The target is a transcriptional regulator of the GntR family.

Target sequence: MTDAHVGLAGQLNRLPQRQVLSDDVYETVKGLIMDSVVAPGTRLNIDALTRELGISQTPIRESLARLESDGLVIKEPLRGYRVSSTLTRAEFEDLFEYRLHIEPWAAGRAAERTSPQDLVRLKDEMLSYTDVPDRPDYDSYKAMAAHDQRFHDLVLELSGNETARQSFARTHCHLHLFRLYYGGGTATQALREHKAVVTAVRKGDPEQAAAAMRAHLEASRARLRPVFDHQ

Starting binder sequence: MDVLEKFEKFINKVREKLEERPDERVEYLLEFAEELYEELEENPNYDKYDAEEMERISERTYNKVKEVFGDDDLGEIYEDLMEAIEELL

In silico complex, binder last:
């Protein structure tokens, strides 16, 4: 019994060394950022995190690199990382203006181009998420946020324009929008809106697919816009 | 009874449960099942992808019904449906 050693067993049992993976650090820090427990502009010092978490620098560096790839932190040379800013009202409106030009077009193109294998991927994505969030925090909403990212990315992929897909991905819009507020939106409504896009794509109807995506984006904007009324 | 009739029977039983006690999570999944049923009824050329879709929708719906309602009276209907689907795969 390795935990029978005097006094030390309690410490070892609290630190499951094999389970402290870069994935665990990533999800923990991401949740703190998404919930604004760690505020925008906060510096994330690798040495300090190493000391506080009692783990090596390697998983911490890997986790911060993933968070940078997500757009949630910014790497500052020689100074570590800083938590990125949340969207302003102007940036929010600019983002939706961009989305309204690109995503309805992409949905229409997807409807023109979708193969039977592509339809399987769309249906699999729609069935991959089954839980409605029940709390206004990231832990409750993270599966919805991940679905939202994959769904919109998949529609852009199926449009056949890889430049559009990559450009859209660089907005990190799914995380920035969920970071603003995820307690007031209706996840079930968003899922039904996604389903309407998929139905139009399955039917091969480009105009219906574009209209369904436009309606979804307009509804999403309307649900989120009140966040800025408290500024 | 054929696979589509068993799928309809499954859908109807889930709908009954929702009429007694609404639940958004189960309603979401039922909408996919109902849409697939209508599509297959209109186009009876079932292929392997149709069978796989029925399988996934039925499994996720059944699991969610168990989680939400804790009710086993759907179990026989579900098993009959899954056996019929498996013969198509």
């Amino acid at each position: 019994m390795t935990d029978a050693h005097v006094g030390l067993a309690g410490q070892l049992n609290r630190l499951p060394q094999r389970q402290v993976l870069s994935d665990d650090v990533y999800e923990t820090v991401k949740g703190l950022i998404m919930d604004s427990v760690v505020a925008p502009g906060t510096r994330l010092n690798i040495d300090a995190l190493t000391r506080e978490l009692g783990i090596s620098q390697t998983p911490i560096r890997e986790s911060l690199a993933r968070l940078e790839s997500d757009g949630l932190v910014i790497k500052e040379p020689l100074r570590g990382y800083r938590v990125s800013s949340t969207l302003t009202r102007a940036e929010f409106e600019d983002l939706f203006e961009y989305r309204l030009h690109i995503e309805p077009w992409a949905a229409g193109r997807a409807a023109e181009r979708t193969s039977p294998q592509d339809l399987v991927r769309l249906k699999d994505e729609m069935l991959s998420y089954t839980d409605v969030p029940d709390r206004p925090d990231y832990d409750s909403y993270k599966a919805m946020a991940a679905h939202d990212q994959r769904f919109h990315d998949l529609v852009l992929e199926l449009s056949g324009n890889e430049t559009a897909r990559q450009s859209f991905a660089r907005t990190h819009c799914h995380l920035h929008l969920f970071r603003l507020y995820y307690g007031g939106g209706t996840a079930t409504q968003a899922l039904r809106e996604h389903k309407a896009v998929v139905t139009a794509v399955r039917k091969g109807d480009p105009e219906q697919a574009a209209a369904a995506m436009r309606a979804h984006l307009e509804a999403s904007r309307a649900r989120l816009r009140p966040v800025f009324d408290h500024q | 009874m054929d696979v589509l009739e068993k799928f309809e029977k499954f859908i109807n039983k889930v709908r009954e449960k929702l009429e007694e006690r609404p639940d958004e999570r189960v309603e979401y999944l039922l909408e996919f099942a109902e849409e697939l049923y209508e599509e297959l009824e209109e186009n009876p050329n079932y292929d392997k992808y149709d069978a796989e879709e029925m399988e996934r929708i039925s499994e996720r719906t059944y699991n969610k019904v168990k989680e939400v309602f804790g009710d086993d009276d759907l179990g026989e209907i579900y098993e009959d449906l899954m056996e019929a689907i498996e013969e198509l795969l």

Nothing here rests on measured binding; every structure and outcome is a prediction.

The first mutant, R to L at position 56 in the binder's third helix, is predicted to bind better. The arginine forms a salt bridge with target D124, whereas leucine lies against target K123, D124 and L127. Binder R60 takes over the bridge, so the design probably gains nonpolar contact at little cost. This mutant becomes the best design so far.

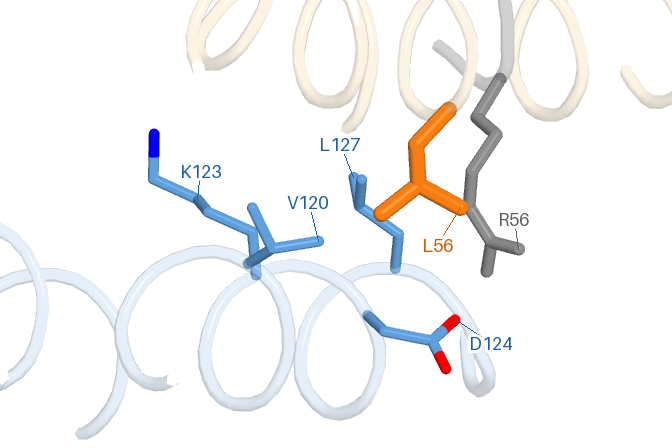
R to L at position 56 near target K123, D124 and L127, with the old side chain gray, the new one orange and target residues blue. Only one of the repeated predictions is pictured each time, with dashes for its possible hydrogen bonds; a bond that most other predictions lack is treated as absent in the text.

Adding E to M at position 52 and R to Y at position 60 is predicted to strengthen binding greatly. Methionine rests on target V120, which the glutamate only grazes. Tyrosine gives up the salt bridge to target D124 and a hydrogen bond to the L127 backbone, but hydrogen-bonds to D124 and covers L127 and S128. Both mutations plausibly bury more surface, and both are carried forward.

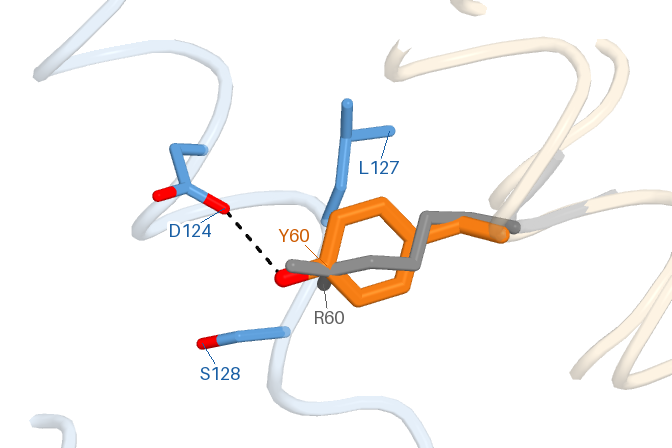
R to Y at position 60 beside target D124, L127 and S128.

A mutant combining E to S at position 31, F to Y at position 32 and E to D at position 53 is predicted to bind worse. In the binder's second helix, position 31 stays marginal and the ring at 32 loses target K123. The shorter D53 keeps its salt bridge to target K123 but not to R202. Either loss could matter, and the mutations are dropped.

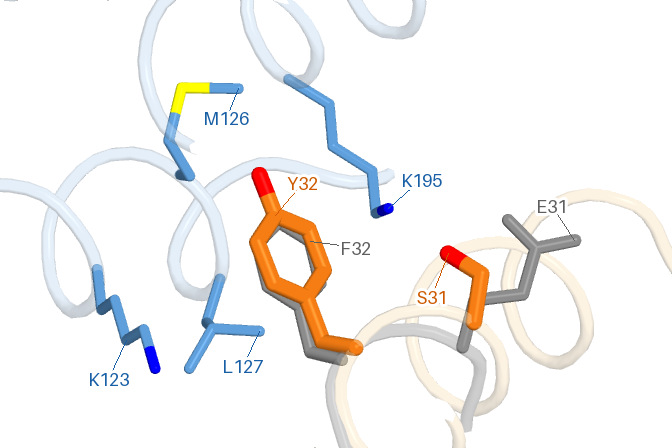
F to Y at position 32 and E to S at position 31, with target K123, M126, L127 and K195.

On its own, I to F at position 57 is predicted to impair binding. Phenylalanine keeps the isoleucine's contact with target L127 and adds K123, so the contacts do not explain the result. A rigid ring may fit poorly here, and isoleucine stays.

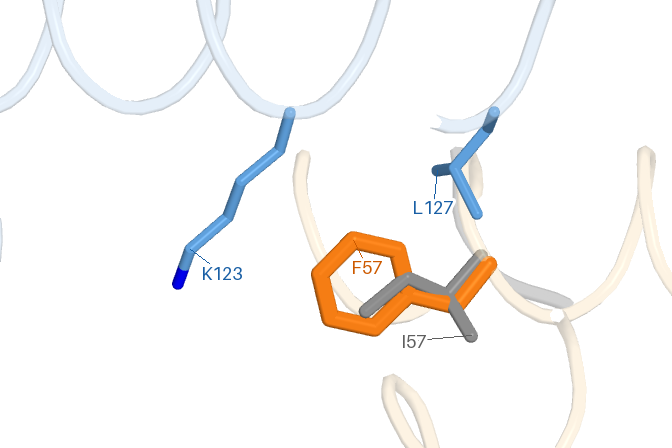
I to F at position 57 next to target K123 and L127.

Together, Y to K at position 28, L to E at position 56 and I to T at position 57 are predicted to be very harmful. No reliable bound arrangement emerges. The mutations remove side chains that cover target M126, T130, D124 and L127, and E56 would put a negative charge beside target D124. Their separate effects are unknown.

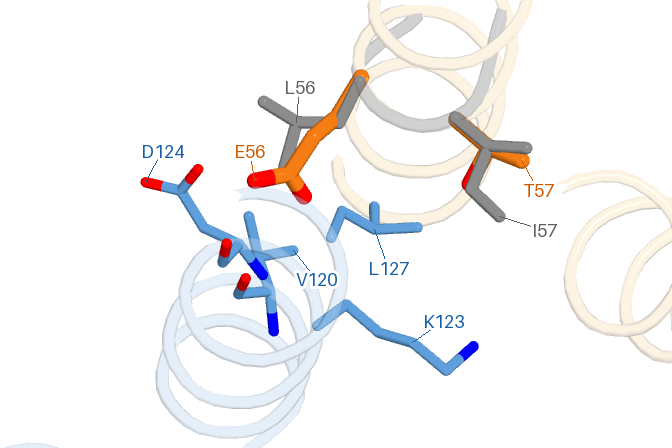
L to E at position 56 and I to T at position 57, overlaid on the earlier pose near target D124 and L127.

Pairing E to R at position 39 with E to P at position 53 is predicted to weaken binding severely. The binder cannot be placed with confidence. Both glutamates form salt bridges to target R202 in the best design so far, and E53 also reaches target K123. Arginine likely repels this positive patch, while proline may distort the third helix.

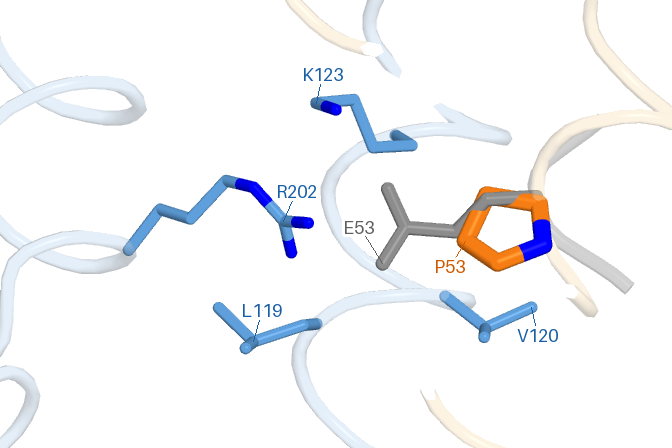
E to P at position 53, overlaid on the earlier pose near target K123 and R202.

The mutation R to Y at position 25 is predicted to be harmless, leaving binding about the same. Tyrosine keeps contact with target T130 and trades the salt bridge to D131 for contacts with V132, T188 and L191. Gain and loss appear to cancel, and binder R25 is retained.

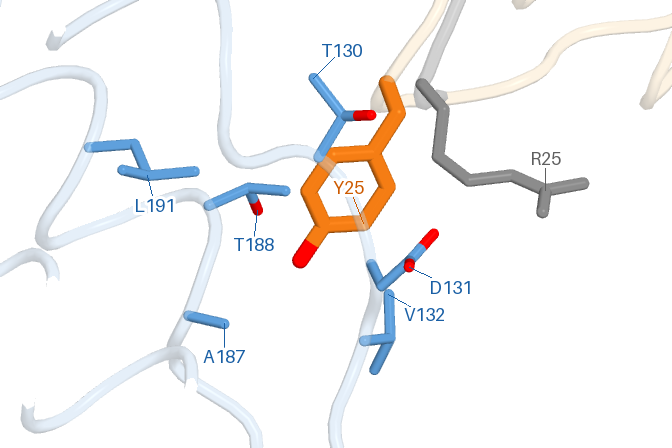
R to Y at position 25 among target T130, D131, V132, T188 and L191.

Next, Y to H at position 49, D to I at position 50 and I to M at position 57 are jointly predicted to improve binding. Histidine keeps target P116 and Q117 and adds V120. Isoleucine at 50 loses a salt bridge to target R202, while methionine spans target K123 and L127, perhaps more comfortably than phenylalanine because it is flexible. No single mutation can be credited, and all three enter the best design so far.

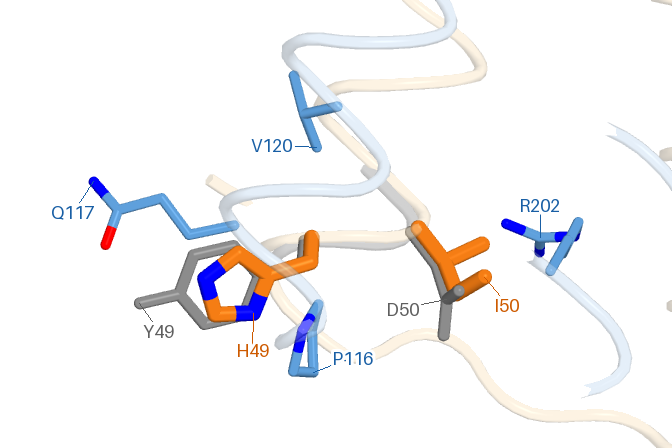
Y to H at position 49 and D to I at position 50, with target P116, Q117, V120 and R202.

Reverting Y to R at position 60 is predicted to be harmful. Arginine regains its salt bridge to target D124 and its hydrogen bond to the L127 backbone, but binder M57 loses target L127 and binder R25 loses target D131. This single change suggests that a hydrogen-bonding ring suits the site better than a charge, so tyrosine stays.

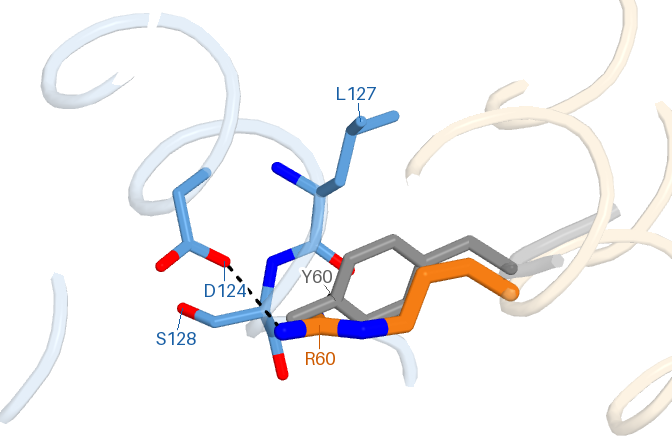
Y to R at position 60 beside target D124, L127 and S128.

With L to H at position 29, F to T at position 32 and Y to L at position 60, the design is predicted to bind far worse. The modelled complex is too uncertain to show new contacts. All three original side chains touch target L127, so making two polar and shrinking the third probably breaks up the nonpolar cluster around it.

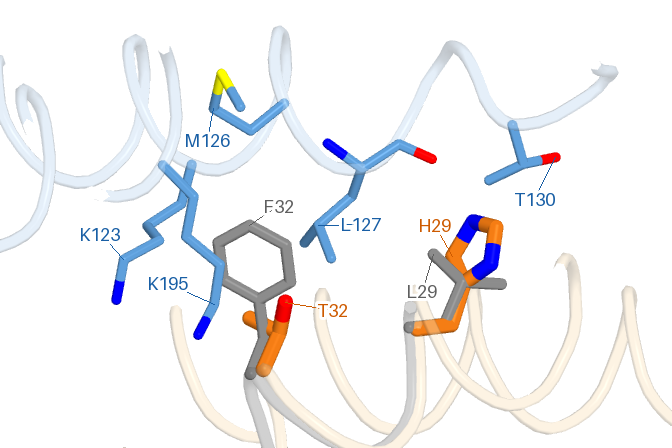
F to T at position 32 and L to H at position 29, overlaid on the earlier pose near target M126, L127, T130 and K195.

The combination of E to L at position 24, M to F at position 57 and K to R at position 64 is predicted to impair binding sharply. Position 24 remains peripheral, and F57 touches the same target residues as methionine. R64 loses the lysine's hydrogen bond to target T130 and salt bridge to D131. That loss may compound the cost of phenylalanine seen earlier.

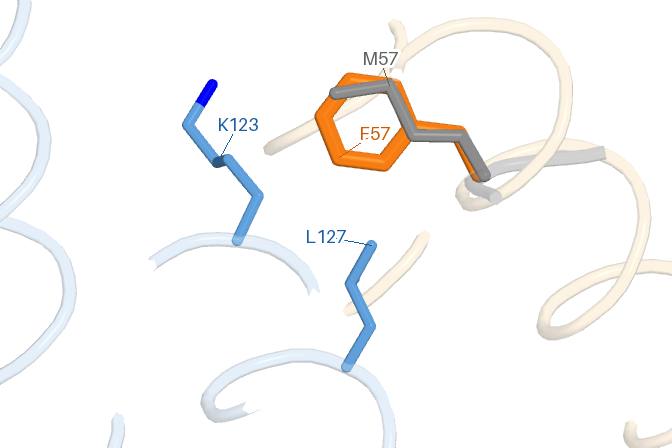
M to F at position 57 next to target K123 and L127.

Changing Y to F at position 28, L to F at position 29 and H to Y at position 49 is predicted to weaken binding. Without its hydroxyl, residue 28 cannot hydrogen-bond to the target M126 backbone, and it leaves target T130 for R192 and K195. Positions 29 and 49 keep their partners, while binder R25 loses target T130 and D131. The missing hydroxyl is a plausible cause, though it is not tested alone.

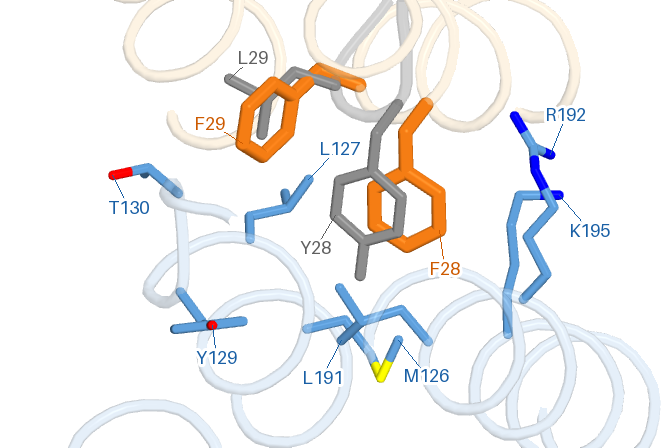
Y to F at position 28 and L to F at position 29, with target M126, L127, T130 and L191.

A mutant carrying H to Y at position 49, L to H at position 56 and Y to M at position 60 is predicted to bind much worse. Position 49 again keeps its partners, and H56 gains a hydrogen bond to target D124. Methionine, however, loses the tyrosine's bond to that residue and only brushes target L127. Losing the ring at 60 may outweigh what histidine adds.

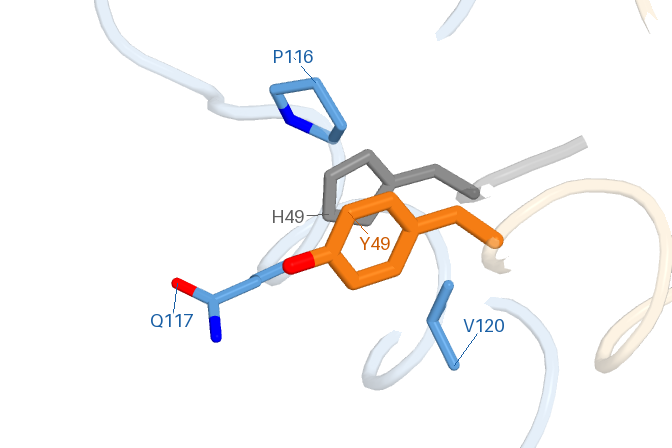
H to Y at position 49 near target P116, Q117 and V120.

The single mutation K to A at position 64 is predicted to be harmful. Lysine hydrogen-bonds to target T130 and pairs with D131, whereas alanine makes no lasting contact. This loop of the target appears to reward a long, positively charged side chain, and lysine is kept.

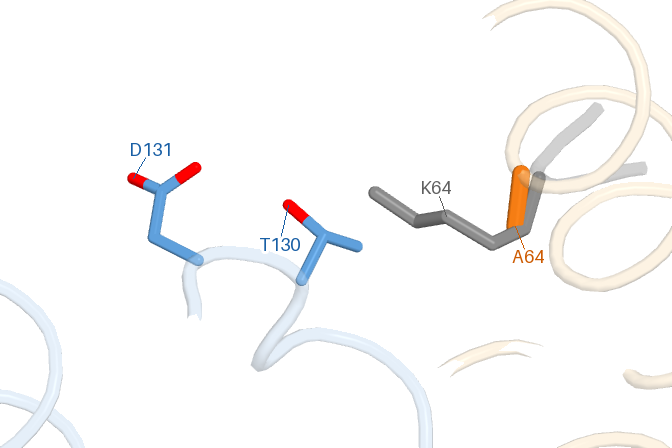
K to A at position 64 beside target T130 and D131.

Taken together, H to Y at position 49, Y to R at position 60 and K to Y at position 66 are predicted to impair binding. Position 49 touches the same residues, and neither side chain at 66 engages the target steadily. R60 forms a salt bridge to target D124 while binder M57 loses target L127, echoing the single reversion, which may be enough to explain the outcome.

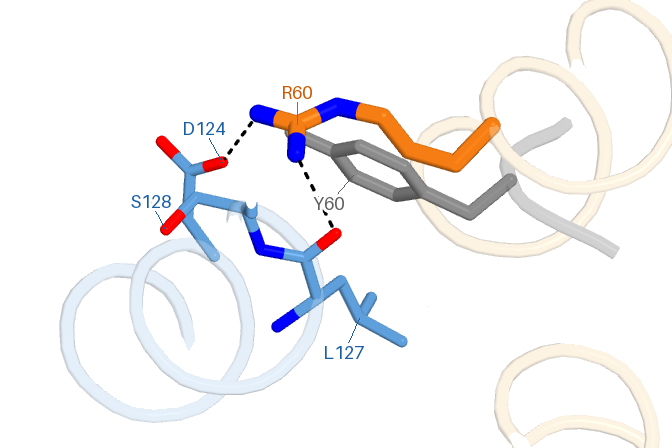
Y to R at position 60, shown with target D124, L127 and S128.

Introducing E to Q at position 39, H to V at position 49 and Y to Q at position 60 is predicted to weaken binding greatly. The salt bridge from 39 to target R202 becomes a hydrogen bond, and valine keeps target P116 but loses Q117 and V120. Q60 loses target D124 and S128 and scarcely reaches L127. Thinning the interface at three places probably adds up.

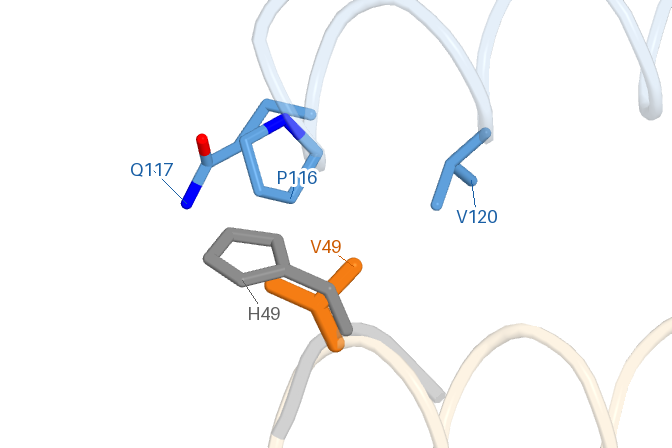
H to V at position 49 near target P116, Q117 and V120.

With Y to R at position 28 alone, the design is predicted to bind worse. Arginine still touches target L191, but hydrogen-bonds to the backbone of T130 instead of M126 and no longer lies against either. The salt bridges from binder R25 and E31 also disappear. Tyrosine seems better shaped for this site.

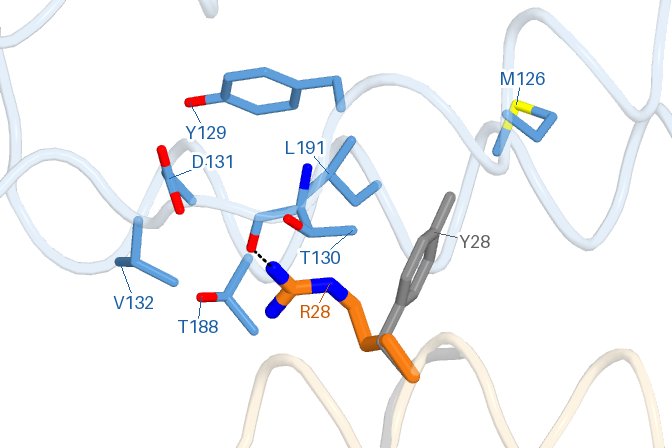
Y to R at position 28 among target M126, T130 and L191.

The best design overall is the eighth mutant, which is predicted to bind far better than the start and has a confidently modelled interface. It carries Y to H at position 49, D to I at position 50, E to M at position 52, R to L at position 56, I to M at position 57 and R to Y at position 60.

Final binder sequence: MDVLEKFEKFINKVREKLEERPDERVEYLLEFAEELYEELEENPNYDKHIAMEMELMSEYTYNKVKEVFGDDDLGEIYEDLMEAIEELL

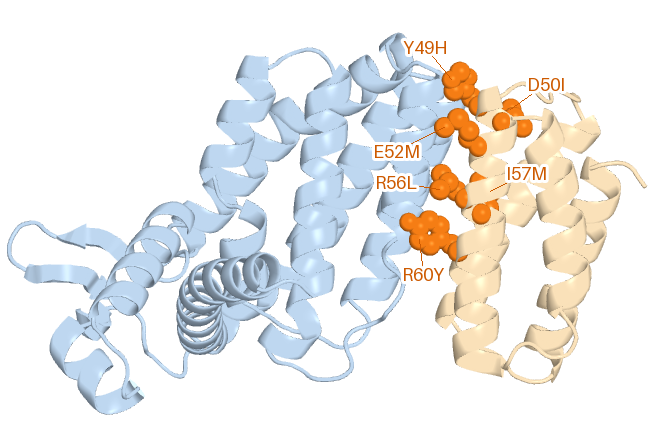
The whole final complex, with the target pale blue, the binder pale orange and side chains that differ from the start as orange spheres.

For this target, the predictions favor two binder helices that surround target L127 and its neighbors with largely nonpolar side chains: L29, F32, L56, M57 and Y60. Single mutations support leucine over arginine at 56, and tyrosine over arginine at 28 and 60, where the ring covers surface and the hydroxyl can hydrogen-bond. Binder H49 and M52 extend the contact to target V120, though their support comes only from combined mutations.

Around this center, the predictions favor complementary charges: lysine at 64 facing target D131 and, less certainly, glutamates at 39 and 53 facing target R202 and K123. Position 25 accepts arginine or tyrosine. They disfavor phenylalanine at 57 and every tested replacement of Y28 or Y60, as well as combinations that put polar residues in the nonpolar cluster or proline in the third helix.